The surface that this nanobody covers on its target, a DUF4326 domain-containing protein, is built around strands bordered by the amino terminus, helix ends and loops. It presents nonpolar side chains among charged groups and exposed backbone.

The target sequence is: MMKVLIMYHPDFASKGKFVRKLTRIFSESSEYEILYFEDHQDLIHNHFASDLILKLDHDTLADPFKIDLTHAIIFDSALKPVFTTVYETLSSQIPVRYIKDKITFVSNKDRGEHFDVYCGRGTLWGNPYAIGVDGDRDEVIRKFKYDFDRNFLKGGEDFKEKLKAHRGKILGCHCKPYPCHGDVLARFLNELDDGE

The starting nanobody is: QVQLVESGGGVVQAGGSLRLSCAASGSTDNIMRYAWYRQAPGNVRRLVAAILTRNGNTNYEDSVRGRFTISRDNAENTVSLQMNSLKPEDTAIYYCNVIRFSRDTGRFSESWGQGTQVTVSS

Predicted structure:
């Protein structure tokens, strides 16, 4: 029976890529147990039966041989990887499949953080709802998301099509570490399957 | 598919030595790990030793460390387990195991040998 550690970047949200990669990996009739530390996007719980999965304590990774860990599958950001040290440690002891994904991030322009695409007011990507005028921070983001989901933003369906060109980039805003509409844009992009 | 053929089991006195061998055939080009497992009567199968093909790194169960040595011959697709200073508690069926990764299918797969009996008499 194979014991498989699955790890994925907290912002990896592509159910399509997750299922596609894992279906190809587990499509044979091998007995298996799925081990994980975190399931930030519920990808593991939504894909595997609950009796096949086991949450590990963070200290367990120190000795994968003791728990008979047979291999690992890691989904990480191409741009801002968080598992490079884990990958190096694990891959010295067990087989590891390291899968990079074009994860989109949001940065704060006012903090001097790098960005590839500005998404503030005055751009196509800006939130038309203003804090203090159209509600508080949470309310203006909710209104933006409502319009985004329904193609009510400027450009209609073309908004999302043009946005797709920015998958895997850093979106510049003014709000981080507070939530902003950039999170709605990045989430949409991170839910896409990159086909790789 | 990978086929695994084990040899070298038998009966030996405590303190003696045995060398197990496992020959892999078939689709061997993407073997990622060779391992030896053992199963004592009434117990679950347990990992004893493993060797990675990528870097040659080895790992051992604590009870066999310093007595057992796993080694690999790339030219013959063979993995061996040298077992020295054998104890009665080493009595078990020993199984060869491989993990392979197919780039064509994107799949990990596992293969097992038939097992070979090791009996250590006091």
């Amino acid at each position: 029976m194979m014991k498989v550690l699955i790890m994925y970047h907290p912002d990896f949200a592509s159910k399509g890529k997750f299922v596609r990669k894992l279906t190809r990996i587990f499509s044979e009739s091998s007995e298996y147990e799925i081990l994980y530390f975190e399931d930030h996007q519920d990808l593991i719980h939504n894909h595997f039966a609950s009796d096949l999965i086991l949450k590990l304590d963070h200290d367990t990774l120190a000795d994968p041989f003791k728990i008979d860990l047979t291999h690992a599958i890691i989904f990480d950001s191409a741009l801002k990887p968080v598992f490079t040290t884990v990958y190096e440690t694990l891959s010295s002891q067990i087989p590891v499949r390291y899968i990079k994904d074009k994860i989109t991030f949001v940065s704060n322009k006012d903090r001097g953080e790098h960005f590839d695409v500005y998404c503030g007011r005055g751009t196509l990507w800006g939130n038309p709802y203003a804090i203090g005028v159209d509600g508080d921070r949470d309310e203006v983001i909710r209104k933006f998301k409502y319009d985004f989901d329904r193609n009510f933003l400027k450009g209609g369906e073309d908004f999302k099509e043009k946005l797709k060109a920015h998958r895997g980039k850093i979106l510049g805003c003014h709000c981080k570490p507070y939530p902003c509409h950039g999170d709605v844009l990045a989430r949409f992009l991170n839910e896409l399957d990159d086909g790789e | 598919q990978v086929q695994l053929v084990e040899s070298g089991g038998g009966v030996v006195q405590a303190g003696g030595s045995l060398r197990l061998s496992c020959a892999a055939s078939g689709s061997t080009d993407n073997i990622m790990r060779y391992a030896w497992y053992r199963q004592a009567p009434g117990n679950v199968r347990r990992l004893v030793a493993a060797i990675l093909t990528r870097n040659g790194n080895t790992n051992y169960e604590d009870s066999v460390r310093g007595r057992f040595t796993i080694s690999r011959d790339n030219a013959e697709n063979t993995v061996s387990l040298q077992m020295n200073s054998l104890k009665p508690e080493d009595t078990a069926i020993y199984y060869c195991n491989v993990i392979r990764f197919s780039r064509d299918t994107g799949r990990f797969s596992e293969s097992w040998g038939q097992g070979t009996q090791v009996t250590v008499s006091s």

All structures and outcomes here are computed rather than measured, with effects on binding predicted from modelled interfaces. Residues are numbered sequentially along each chain, not by an antibody scheme.

At the outset, the binder's framework residues Tyr37 and Leu47 cover the target's Phe65 and Asp68 patch. CDR1 rests on target Pro95, CDR2 follows the helix end and loop from Ser91 to Pro95, and CDR3 spans target Met1, Arg24 to Glu28, His71 and Arg97. Each trial edits the working design, the best so far, and is compared with it.

The first trial changes Arg54 to Asn and Asn59 to Val in CDR2, and Phe101 to Thr in CDR3. The variant ranks far lower. Arg54 had hydrogen-bonded to the backbone of target Ser91, while Asn59 and Phe101 lay against target Phe65 and Arg97, respectively. No reliable pose emerges, and the three effects cannot be separated.

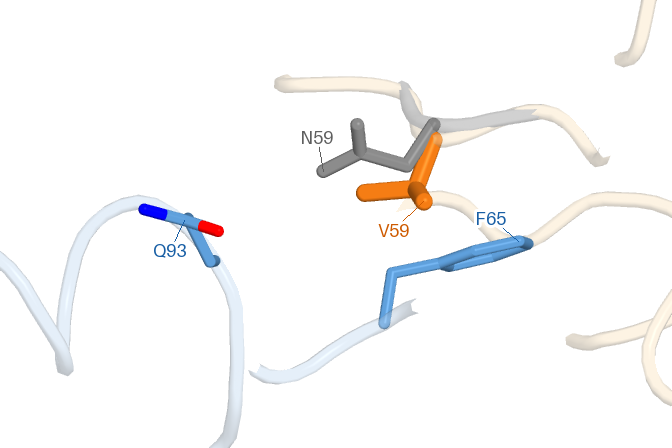
Asn59 to Val, overlaid on the earlier pose near target Phe65 and Gln93, with the old side chain gray, the new one orange and target residues blue. Each close-up shows one of several predicted models, with close polar atoms joined by dashes; the text follows the consensus of the predictions, so the two can differ.

With Asn57 to Val alone, in CDR2, the modelled interface deteriorates. The asparagine had formed a hydrogen bond with the backbone of target Ser92. Valine's side chain cannot do so, a plausible cause, although the variant's placement is uncertain.

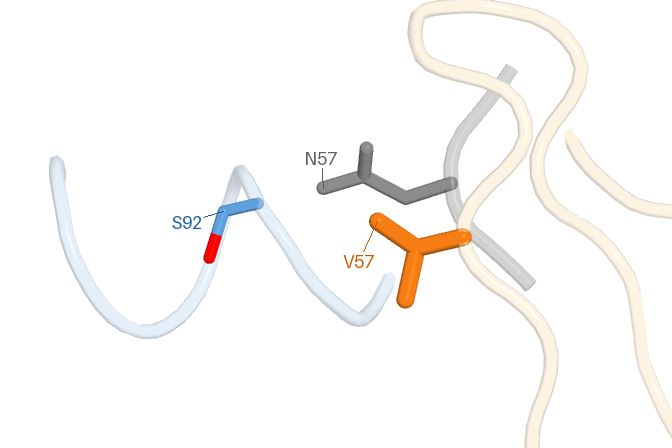
Asn57 to Val beside target Ser92.

Changing Gly106 to Trp in CDR3 lowers the ranking sharply. The glycine only grazes target Arg24 and Ile25, and the variant has no dependable pose. The loop may need glycine's small size or backbone freedom here.

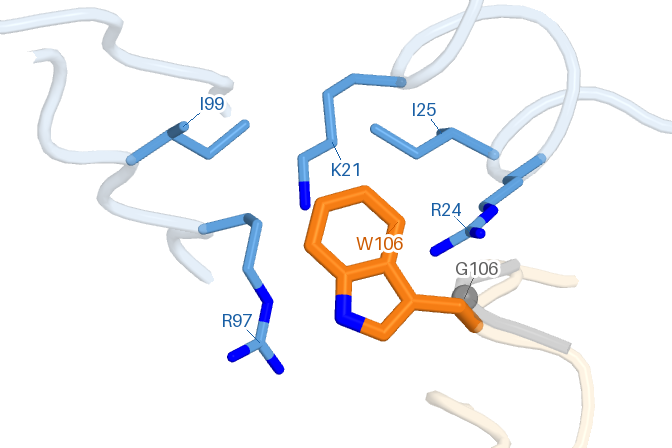
Gly106 to Trp among target Lys21, Arg24, Ile25 and Arg97.

Asn59 to Leu, in CDR2, ranks far lower. Asparagine lies against target Phe65, which might seem to invite a hydrophobic partner, yet the leucine variant cannot be placed with confidence. The contacts do not explain the loss.

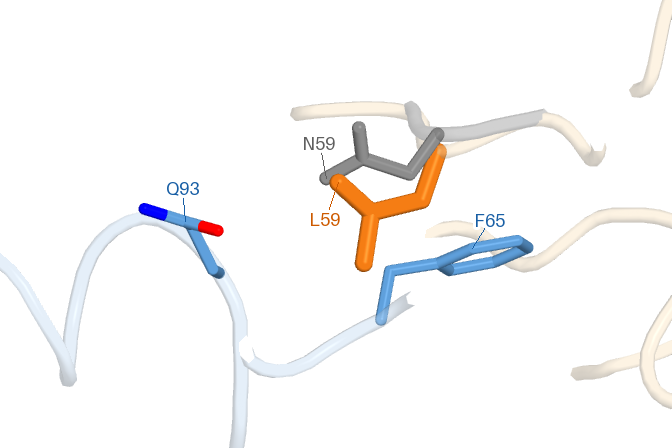
Asn59 to Leu, overlaid on the earlier pose near target Phe65 and Gln93.

Together, Asp104 to Ala, Phe108 to Trp and Glu110 to Trp in CDR3 rank much lower. Asp104 hardly reaches the target, but Phe108 rests on target His71, Pro95 and Arg97, and Glu110 bonds to the target's Met1 backbone. Two indole rings may crowd this region, though the new pose is unreliable.

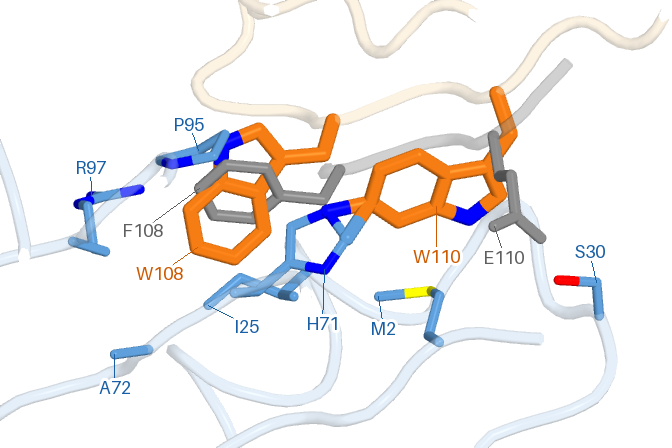
Phe108 to Trp and Glu110 to Trp near target Met2, Ile25, His71 and Arg97.

The next trial combines Ala50 to Phe, Leu52 to Ile and Asn57 to Thr in CDR2, and the modelled interface deteriorates badly. Ala50 had brushed target Phe65, Leu52 had covered target Ser92 to Pro95, and Asn57 had bonded to the Ser92 backbone. Added bulk or branching near the main chain may fit poorly, but there is no trustworthy pose to confirm it.

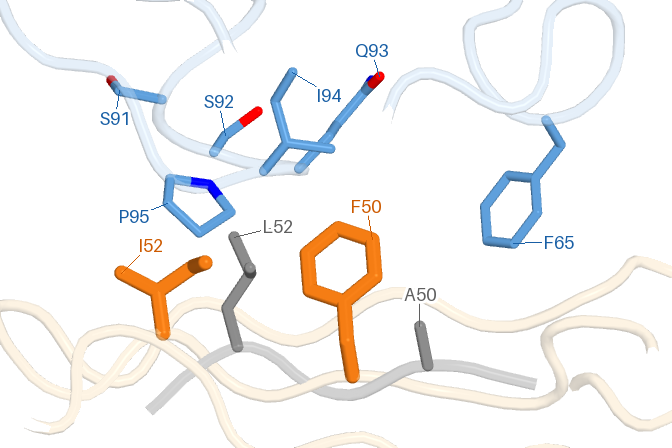
Leu52 to Ile and Ala50 to Phe beside target Phe65 and Ser91 through Pro95.

Leu52 to Asn in CDR2 comes with Ser109 to Gly and Glu110 to Met in CDR3. The modelled interface improves greatly, and this becomes the working design. Asn52 trades leucine's packing for a hydrogen bond to the backbone of target Gln93. Where serine had skimmed target Met2, Gly109 bonds through its backbone to target His71. Met110 gives up glutamate's hydrogen bond but lies against target Met1, Met2 and Thr70. Elsewhere, binder Asn55 takes over from Asn57 in bonding to target Ser92, and binder Ala50 settles onto target Phe65. The gain may reflect this broader reseating, and no single edit can be credited.

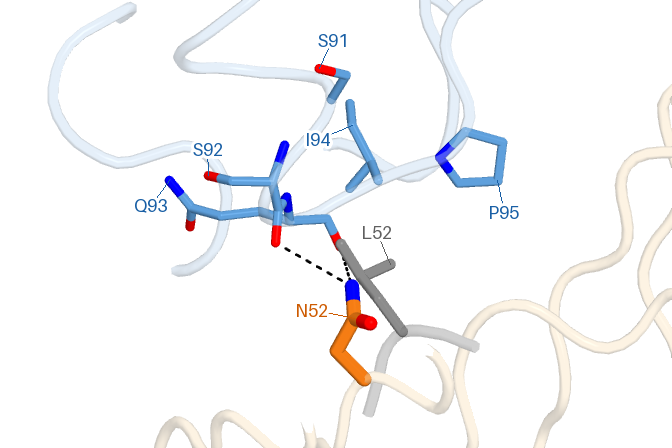
Leu52 to Asn alongside target Ser91 through Pro95.

Met110 to Asp ranks higher and is carried forward. Aspartate keeps contact with target Met1 and Met2 and hydrogen-bonds to the backbone of both. A short carboxylate suits the exposed NH groups at the start of a chain, which probably outweighs losing the contact with target Thr70 and the bond from binder Gly109 to target His71.

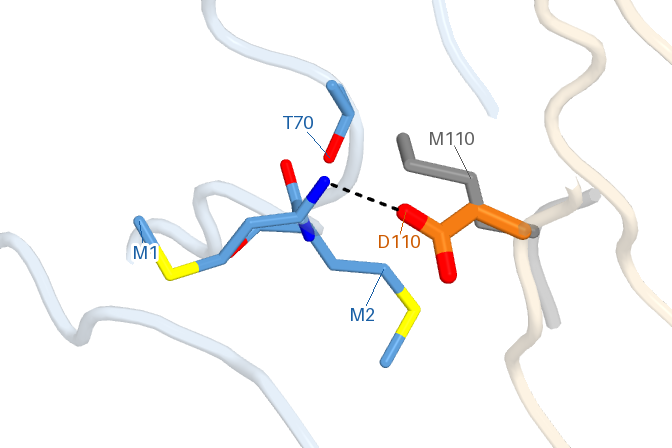
Met110 to Asp beside target Met1, Met2 and Thr70.

With Ile99 to Val, Gly106 to Asn and Phe108 to Ser in CDR3, the ranking falls steeply. In the working design, Ile99 touches target Thr70, His71 and Pro95, and the Gly106 backbone bonds to target Arg97. Phe108 now sits in a largely nonpolar pocket that includes target Met2, Val4, Ile25, Ala72 and Ile73. Serine could not fill it, a likely cause, but the edit is not isolated and the variant's pose is doubtful.

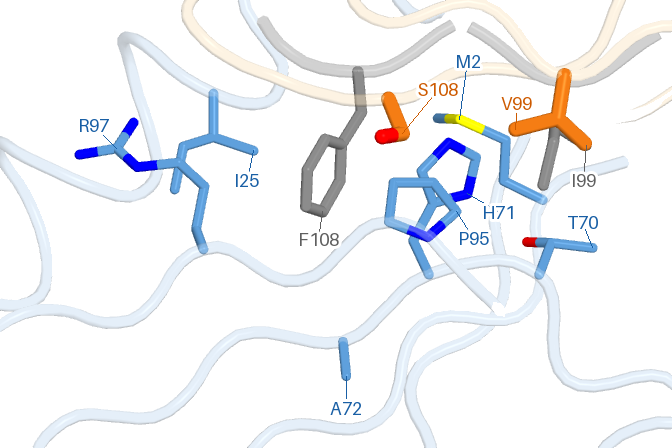
Phe108 to Ser and Ile99 to Val, overlaid on the earlier pose near target Met2, Ile25, His71 and Pro95.

Gly109 to Ser, a return to the starting residue, ranks far lower. The glycine makes only glancing contact with target Met2, Ser29 and His71, and the variant finds no convincing placement. Direct contacts explain little, so glycine may instead permit a loop shape that seats the neighbouring Phe108.

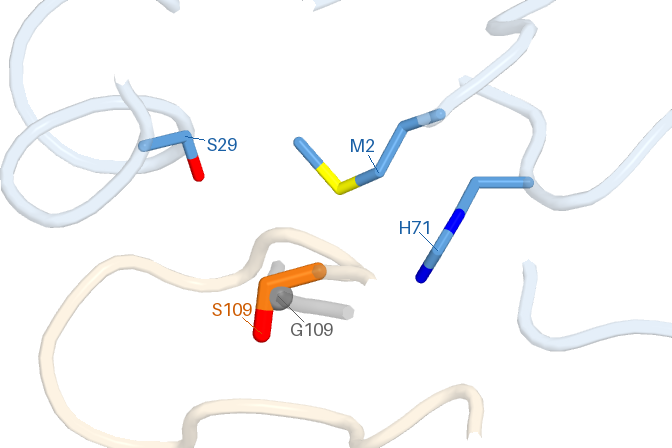
Gly109 to Ser, overlaid on the earlier pose near target Met2, Ser29 and His71.

When Asn59 to Leu, Phe101 to Ser and Gly109 to Asn are combined, the modelled interface deteriorates markedly. Leu59 scarcely reaches target Phe65, and Ser101 loses the ring's packing against target Pro95 and Arg97. Asn109 gains a hydrogen bond to target Glu28, and binder Arg33 a salt bridge to target Asp68. These apparently cannot compensate, as bonds to target Ser92 and His71 also vanish and binder Arg107 approaches the like charge of target Arg24.

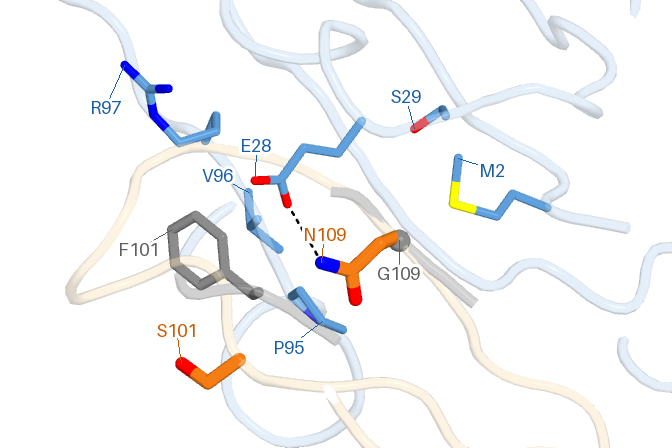
Gly109 to Asn and Phe101 to Ser near target Met2, Glu28, Pro95 and Arg97.

Asn55 to Tyr in CDR2, with Arg100 to Asn and Arg107 to Val in CDR3, ranks much lower. Asn55 had bonded to the target's Ser92 backbone, and the Arg100 backbone to target His71. Arg107 had made a hydrogen bond to target Ser27 and a salt bridge with Glu28, neither of which valine can supply. Without a reliable pose, the blame cannot be apportioned.

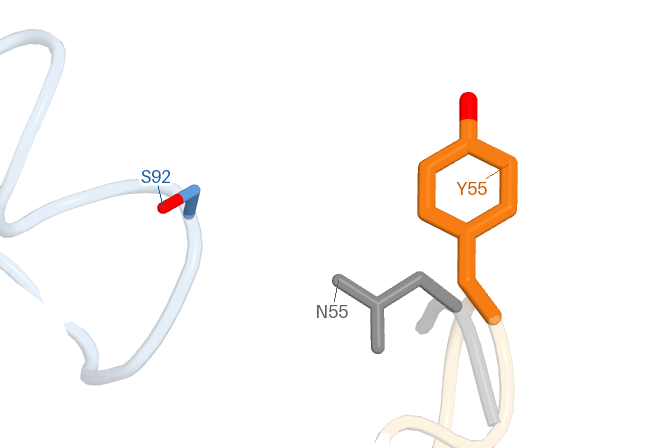
Asn55 to Tyr, overlaid on the earlier pose beside target Ser92.

A trial of Asn59 to Arg, Arg100 to Thr and Thr105 to Leu brings a large drop in rank. Arg59 stays against target Phe65 and adds a salt bridge with target Asp63, Thr100 keeps the backbone bond to target His71, and Leu105, like threonine, only skims target Arg24. The contacts do not account for the drop, and a new salt bridge evidently guarantees nothing.

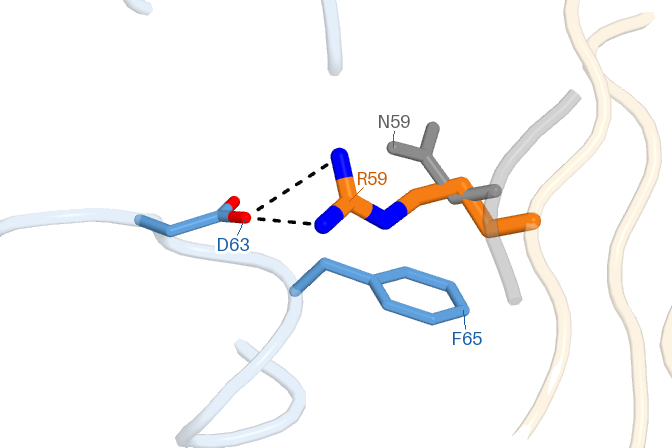
Asn59 to Arg beside target Asp63 and Phe65.

With Asn55 to Ser, Ile99 to Ala and Asp110 to Met, the modelled interface improves, and all three enter the working design. Ser55 keeps the bond to the target's Ser92 backbone and also packs against that residue. Binder Asn52 gains a bond to the backbone of target Ser91, plus contact with Ser92 and Gln93. Ala99 retains only target Pro95, while Met110 gives up aspartate's hydrogen bonds and covers target Met2 and Thr70. Smaller side chains may let CDR2 sit closer. Since aspartate outranks methionine when tested alone, Met110 need not be a source of the gain.

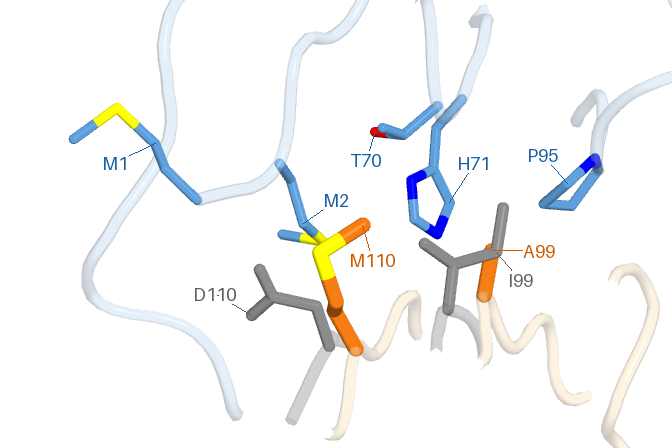
Asp110 to Met and Ile99 to Ala near target Met1, Met2, Thr70, His71 and Pro95.

Phe108 to Tyr ranks far lower. The phenyl ring is enclosed by target Met2, Ile25, His71, Ala72, Ile73 and Arg97. The variant's pose is uncertain, but the pocket probably offers the added hydroxyl too little room or no polar partner.

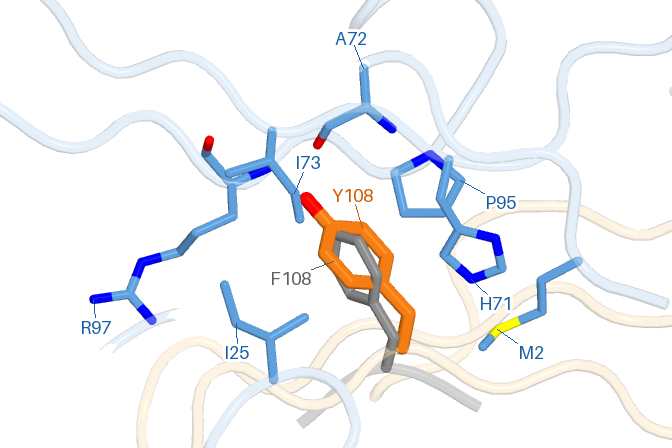
Phe108 to Tyr, overlaid on the earlier pose among target Met2, Ile25, His71, Ile73 and Arg97.

After Asn52 to Trp, Thr105 to Met and Arg107 to Phe, the modelled interface deteriorates severely. The binder takes a different pose, with Trp52 against target Met1, Glu31 and Tyr32, and neither Met105 nor Phe107 in steady contact. Removing polar anchors at target Ser91, Gln93 and Glu28 plausibly undoes the earlier arrangement.

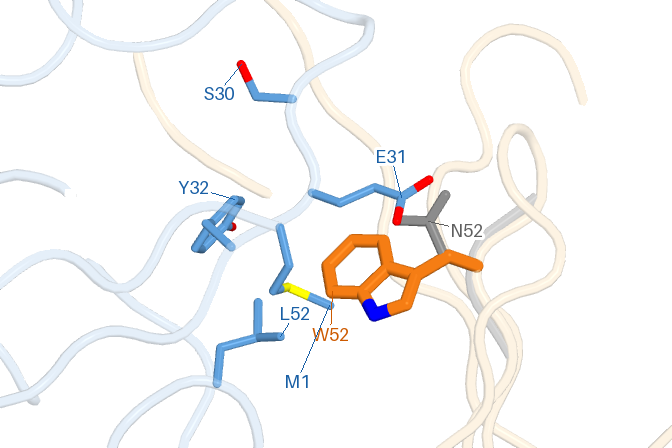
Asn52 to Trp, with the old binder overlaid on the new pose near target Met1, Glu31 and Tyr32.

The best design overall ranks far above the start and has a confidently predicted interface. It carries Leu52 to Asn, Asn55 to Ser, Ile99 to Ala, Ser109 to Gly and Glu110 to Met.

Its sequence is: QVQLVESGGGVVQAGGSLRLSCAASGSTDNIMRYAWYRQAPGNVRRLVAAINTRSGNTNYEDSVRGRFTISRDNAENTVSLQMNSLKPEDTAIYYCNVARFSRDTGRFGMSWGQGTQVTVSS

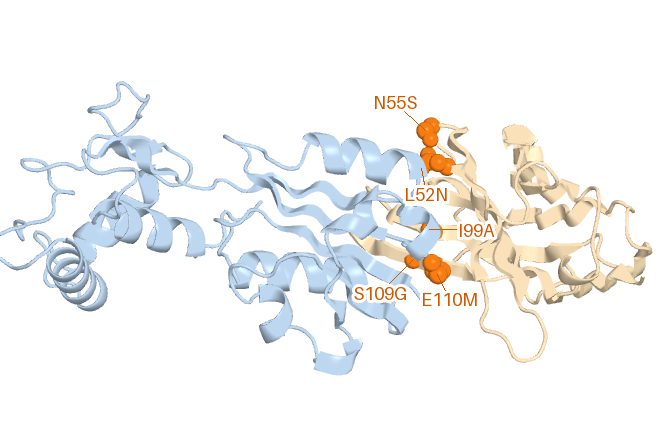
The whole final complex, with the target pale blue, the binder pale orange and side chains that differ from the start as orange spheres.

The predictions favor a binder that places Phe108 in the target's nonpolar pocket, with glycine at 109 and 106. In CDR2 they favor small polar side chains at 52 and 55, able to bond to the target backbone from Ser91 to Gln93. Position 110 can take aspartate for the target's terminal backbone or, alongside Ala99, methionine for packing. Binder Arg107 at target Glu28, Phe101 at target Arg97, and Tyr37, Leu47 and Asn59 on the target's Phe65 and Asp68 patch complete the modelled interface. The predictions argue most clearly against a hydroxyl on the ring at 108, a side chain at 109, bulk at 106 and leucine at 59.